# Mutations in a nanobody designed against a Kineococcus ANTAR domain-containing protein

Target, an ANTAR domain-containing protein from Kineococcus: MLAVDGAVVSVAGRDAWRLPVGASDDAAAAAERWRFTVGQGPGGGDGAAEPLVVDADGLRTRWPALHDQLRRHTPFRSTVTLPLRLLLPGGATGPGVLDLHLHRERPLAPPGPGAAPLDLGPARRVAALVGAGLDATGAGATGAGAGEGHGEPDWMDAPTARARQRVWMVISMAQQVLAVERADALALLRATAYVQDRTLEDLAEDVVAGRTPLGSLRG

Starting nanobody, numbered sequentially along the chain: EVQLVESGGGLVQPGGSLRLSCAASGFTISSYYMGWFRQAPGQEREFVALISSSGGSTDYSDSARGRFTISRDNAKNTVYLQMNSLKPEDTGVYFCAAIGFNYGGPPGPQMYWGQGTQVTVSS

Backbone model:
């Protein structure tokens, strides 16, 4: 039995970009924001091709910056990352990612002597249910009236998606202000967020409020 | 070809009002967050307002909050900025932008900028 304590669903994009579109609670949303802020984590940016089960030691050795932020800011100690298929705007399906977060340091208890194979069937079933649930809520939540699900999924307006799109806006502003390419703007913003011990989402809020000038980020 | 075309700028006295429009072509704005930005001479471009794809959520800079209202009409493929109680410090070129996630198109998040419309607030 896989005991899940938090979950995040993201749309996977090209160039390792994810759009988080749902989180089970604030701790799960924070875990995703820290993953994006430090630029580390299971499954990379192009989405997970295979399920990936990572215990606390695996996080510490493979993604030390993420491990540190998860321990400092969340109750989560291990993860299971799974591929999804999601309904995208325009009606096509595309790749998504389900991140499952657990308080326990090992996501699955090892079997007794002679170690049995890890069974990911339950986690795959959760991923399928989450994907189906997002499709259903996208159809019904446009504010256009009953029966008006028209292929524009409602998850584009989810709180996690709104926060990330604000960061993307700030990256584009940084490109303009600093005259750099998108990857360099993101790297500079990540470095700034790291020095300030903040998520990119928190930094972006200050930028959009007018409290943090982008020209001051690099000399 | 994707275009965002701003209009409605002009000269106005302090305390006055203007309504900016941004008409999109080559794509539909219904799945995009839409934003307004401004740039005064010698200053960096700054955020003014943002509206979610459905219109259900809005954000404003501290300087715009309470005076400016962003809205959208997805049927007309247009976003608006109503600017009230204008001040000389609101002077600048105002840009419309669209931010979306287009899985089938160019890599990464999609960001389109308009060419800008001049707003001048002076007595």
């Amino acid at each position: 039995m896989l005991a899940v304590d938090g979950a995040v669903v993201s749309v996977a994009g090209r160039d390792a970009w994810r759009l988080p579109v749902g989180a089970s609670d604030d701790a799960a949303a924070a875990a995703e924001r820290w993953r994006f802020t430090v630029g580390q984590g299971p499954g990379g940016g192009d989405g997970a091709a295979e399920p990936l089960v990572v215990d606390a030691d695996g996080l510490r050795t493979r993604w030390p910056a993420l491990h540190d932020q998860l321990r400092r800011h969340t109750p989560f100690r291990s993860t299971v990352t799974l591929p999804l298929r999601l309904l995208l705007p325009g009606g096509a399906t595309g790749p998504g990612v389900l991140d499952l977060h657990l308080h326990r340091e090992r996501p699955l208890a090892p079997p007794g002597p002679g170690a049995a194979p890890l069974d990911l069937g339950p986690a795959r079933r959760v991923a399928a249910l989450v994907g189906a649930g997002l499709d259903a809520t996208g159809a019904g939540a446009t504010g256009a009236g009953a029966g008006e699900g028209h292929g524009e999924p409602d998850w584009m307006d989810a709180p996690t998606a709104r926060a990330r799109q604000r960061v993307w806006m700030v990256i584009s502003m940084a490109q303009q202000v600093l005259a750099v390419e998108r990857a360099d703007a993101l790297a500079l913003l990540r470095a700034t967020a790291y020095v300030q011990d903040r998520t990119l989402e928190d930094l972006a809020e200050d930028v959009v409020a007018g409290r943090t000038p982008l020209g001051s980020l690099r000399g | 070809e994707v275009q965002l075309v701003e209009s409605g700028g002009g000269l106005v006295q302090p305390g006055g009002s203007l309504r900016l429009s941004c008409a999109a072509s080559g794509f539909t704005i219904s799945s995009y967050y839409m934003g307004w930005f401004r740039q005064a001479p010698g200053q960096e471009r700054e955020f003014v307002a943002l509206i979610s794809s459905s219109g259900g959520s809005t954000d404003y800079s501290d300087s715009a909050r309470g005076r400016f209202t962003i809205s959208r009409d997805n049927a007309k493929n247009t976003v608006y900025l109503q600017m009230n109680s204008l001040k000389p410090e609101d002077t600048g070129v105002y840009f419309c932008a669209a931010i979306g996630f287009n899985y089938g198109g160019p890599p990464g998040p999609q960001m389109y900028w308009g060419q800008g419309t001049q707003v001048t607030v002076s007595s």

All structures and binding outcomes were computational predictions, not measurements.

## L50V

The CDR2 mutation L50V scored about level with the starting design and was not kept. Both leucine and valine lay against target Met169, so the shorter hydrophobic side chain apparently served as well.

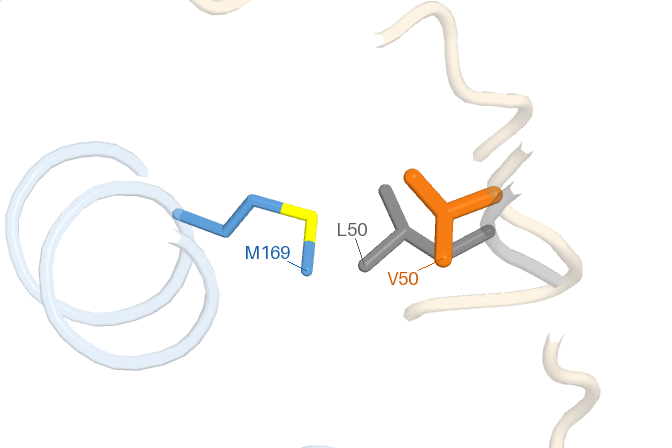
L50V beside target Met169, with the old side chain in gray, the new one in orange and the target in blue. These views use one predicted model apiece and draw its polar contacts as dashes; the text goes by what most predictions agree on, which may be fewer bonds.

## Y33W+Y103D

Y33W+Y103D was a poorer predicted binder than the parent and was discarded. In CDR1, Trp33 still rested on target Arg162 and Gln165 but lacked the tyrosine's hydrogen bond to the backbone of target Met156. In CDR3, Asp103 gave up the ring's contact with target Leu88. Either loss could have outweighed the new packing by binder Phe101 and Pro107.

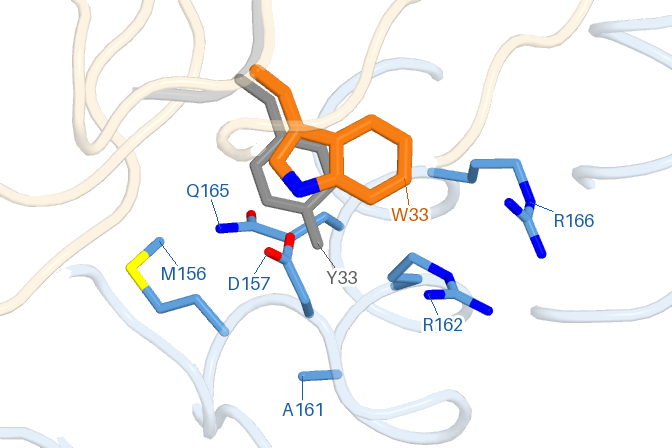
Y33W among target Met156, Arg162, Gln165 and their neighbours.

## S30T

S30T, in CDR1, scored much like the parent and was set aside. Serine and threonine both only grazed target Glu152, and a new contact between binder Tyr103 and target Trp155 brought no evident benefit.

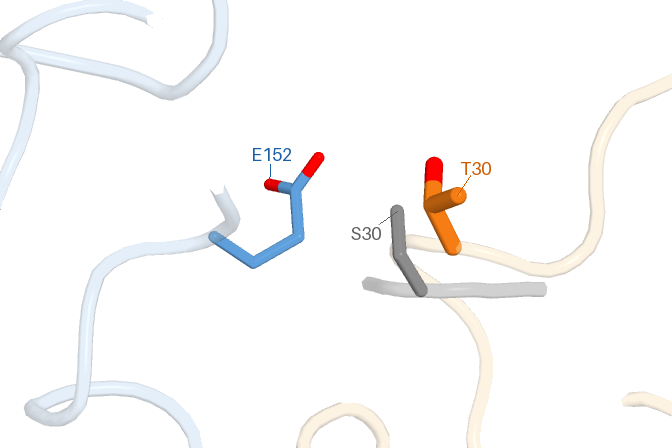
S30T near target Glu152.

## S30N

S30N also left predicted binding essentially unchanged and was not adopted. Asn30 lost even the faint contact with target Glu152, suggesting that this peripheral position contributed little.

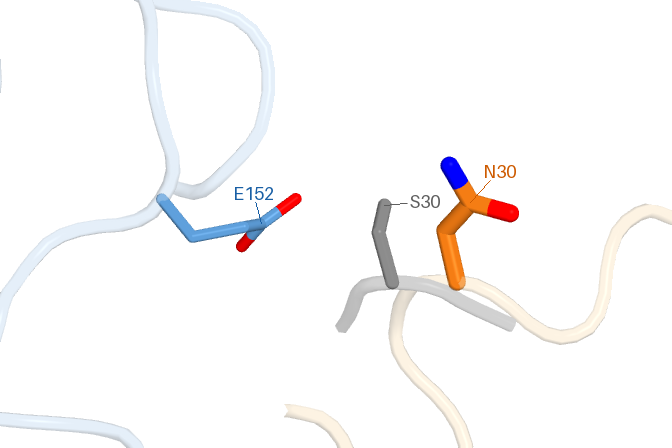
S30N shown with target Glu152.

## S31N+G105N

S31N+G105N scored on a par with the parent, which stayed in place. In CDR1, Ser31 had skimmed target Met156, and Asn31 merely brushed that residue and Glu152. Position 105 in CDR3 made no lasting contact in either form. Elsewhere, binder Tyr103 reached target Trp155, and binder Pro107 formed a main-chain hydrogen bond with target Arg14.

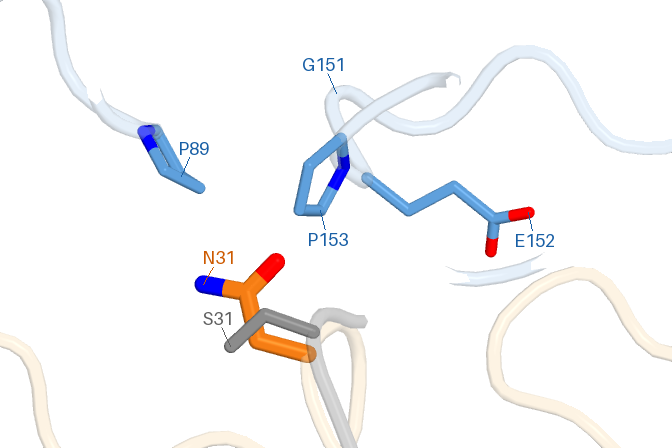
S31N with target Pro89, Gly151, Glu152 and Pro153.

## G108W

The CDR3 variant G108W was neither a better nor a poorer predicted binder and was dropped. Glycine had scarcely reached target Trp17, whereas tryptophan leaned on target Arg182. The backbone of binder Pro109 lost its hydrogen bond to that arginine, so gain and loss may have cancelled.

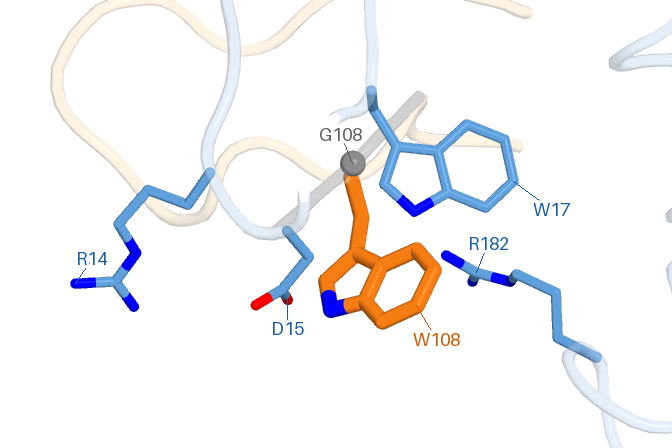
G108W with target Arg14, Asp15, Trp17 and Arg182.

## P106F+G108Y

P106F+G108Y scored above the parent and replaced it. Two CDR3 positions that had made little or no contact now both met target Arg14, and Phe106 also touched target Asp46. Binder Pro107 gained a main-chain hydrogen bond with target Arg14 and contact with target Pro95, while binder Tyr103 met target Trp155.

Aromatic rings pair well with the flat, charged end of arginine, which may have helped, as may a resettling of the loop. Neither mutation was tested alone, so neither could take the credit.

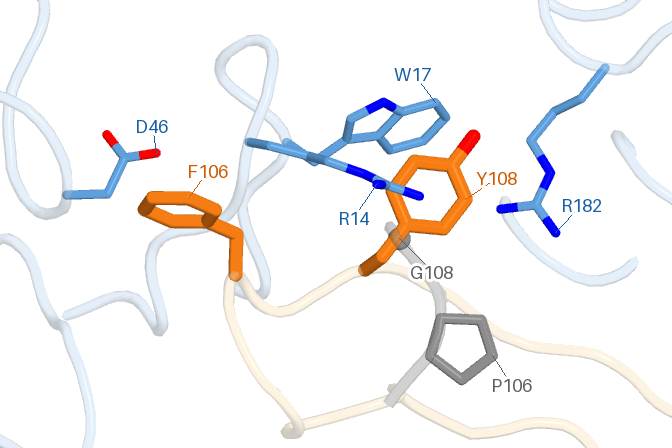
P106F+G108Y with target Arg14, Trp17, Asp46 and Arg182, the old binder superimposed on the new pose.

## S31K+P107R

S31K+P107R scored below the new parent and was rejected. Lys31 lost the serine's marginal contacts. Arg107 only grazed target Trp17, whereas proline had nestled against target Val11 and Pro95 and bonded to the backbone of target Arg14.

The nanobody shifted on the target. Its Asp62 and Phe101 gained contacts, but its Phe106 left target Arg14 and Asp46, and its Trp113 lost a hydrogen bond to target Ser172. A long cation probably suited the proline's nonpolar site poorly, although Lys31 could not be excluded as a cause.

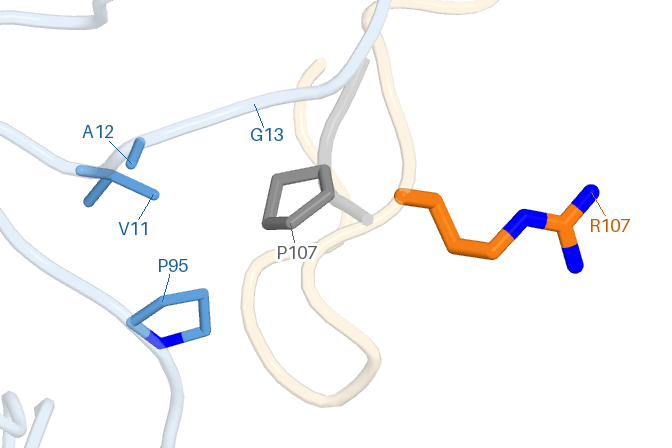
P107R with target Val11, Ala12, Gly13 and Pro95.

## L50D

L50D was a better predicted binder and was carried forward. Aspartate preserved the contact with target Met169 and added salt bridges to target Arg162 and Arg166, while binder Ile99 gained contact with target Gln165. Because valine had made no difference here, the benefit probably came from placing a negative charge beside the arginines rather than from shrinking the side chain.

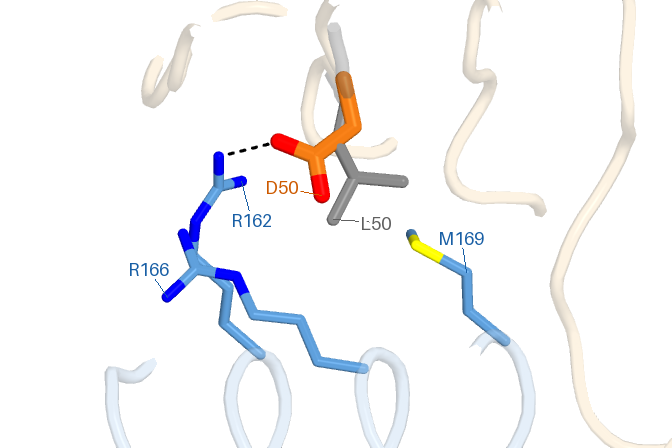
L50D with target Arg162, Arg166 and Met169.

## I99L

I99L, in CDR3, scored above the parent and became the next one. Leucine stayed against target Gln165 and Trp168 but no longer reached Met169. In the framework, binder Asp62 gained a salt bridge to target Arg211, plus packing and a backbone hydrogen bond with target Ala209. Binder Phe101, Phe106 and Pro107 shed some packing. The altered branching may have let the nanobody settle differently, but the local contacts did not explain the gain.

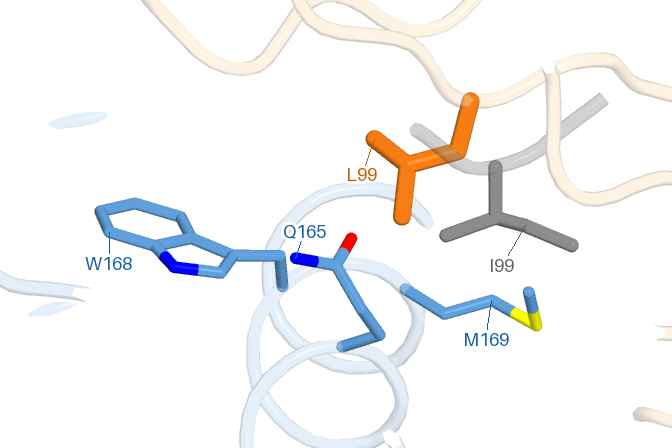
I99L with target Gln165, Trp168 and Met169.

## M111F

M111F, also in CDR3, gave a poorer predicted binder and was not retained. Like methionine, phenylalanine sat against target Met169 and Ser172. Although binder Asp50, Phe106 and Trp113 gained interactions, Tyr33 lost its packing and hydrogen bond with target Met156, and Asp62 lost its backbone bond to target Ala209. The rigid ring may have displaced these distant contacts.

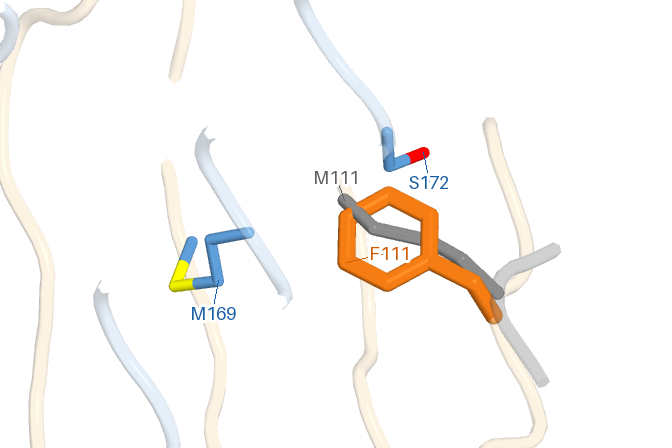
M111F beside target Met169 and Ser172.

## S54G

The CDR2 variant S54G scored about the same as the parent and was passed over. Glycine removed the serine's hydrogen bond to target Asp157. That bond appeared dispensable, perhaps because binder Ser52 also engaged the aspartate in the parent.

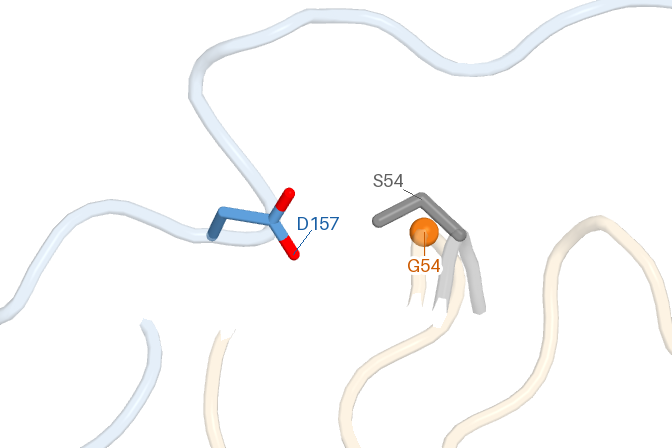
S54G near target Asp157.

## N102T

N102T was a comparable predicted binder and did not replace the parent. Neither side chain at this CDR3 position engaged the target consistently. Elsewhere in the binder, Asp59 gained some packing, while Phe106 and Tyr108 lost some.

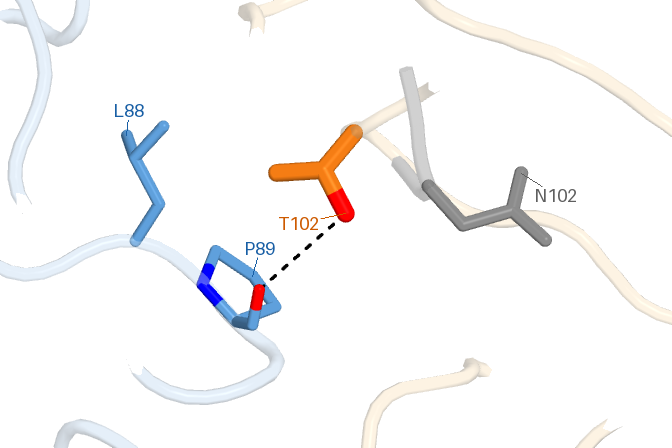
N102T shown with target Leu88 and Pro89.

## F106P+Y108G

F106P+Y108G, which restored the starting residues, scored close to the parent and was not taken up. Position 106 lost contact with target Arg14 and Pro95. Position 108 lost its packing against target Arg14 and Arg182 and its hydrogen bond to the latter, while binder Tyr103 gained contact with target Val11. The contacts did not explain this tolerance, although the rings may have mattered less once binder Asp50 and Leu99 were present.

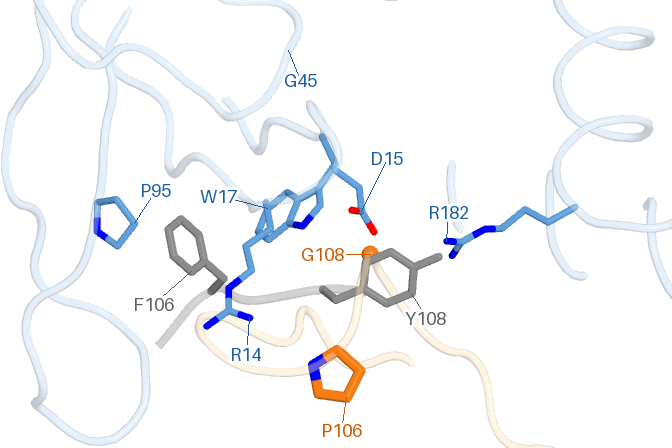
F106P+Y108G with target Arg14, Trp17, Pro95, Arg182 and nearby residues.

## L50D+I99L+P106F+G108Y

The best design overall carried these four mutations and was a far better predicted binder than the starting nanobody.

Final sequence: EVQLVESGGGLVQPGGSLRLSCAASGFTISSYYMGWFRQAPGQEREFVADISSSGGSTDYSDSARGRFTISRDNAKNTVYLQMNSLKPEDTGVYFCAALGFNYGGFPYPQMYWGQGTQVTVSS

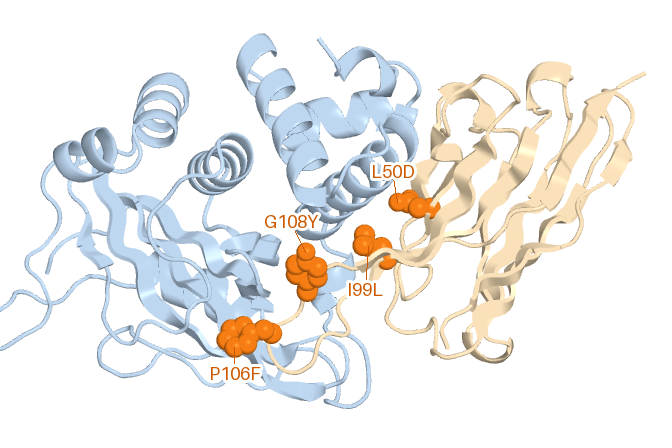
The final complex, with the target in pale blue, the binder in pale orange and the side chains of L50D+I99L+P106F+G108Y as orange spheres.

## What the predictions favored

The predictions favored acidic binder residues opposite the target's arginines: Asp50 at Arg162, Asp59 at Arg166 and Asp62 at Arg211. Of these, only position 50 was tested directly. Nonpolar binder side chains covered the adjoining helical surface, with leucine preferred over isoleucine at 99 and methionine over phenylalanine at 111, while the unvaried framework residues Phe37 and Phe47 rested on target Met173.

The preferred designs also kept binder Tyr33, with its hydrogen-bonding hydroxyl, and the compact Pro107. Aromatic residues at binder positions 106 and 108 helped as a pair at first but were later dispensable, and the mutations at 30, 54 and 102 made little difference. The changes to avoid, as modelled, were phenylalanine at 111 and the combinations Y33W+Y103D and S31K+P107R, both of which put a charge in place of a ring that had contacted nonpolar target residues.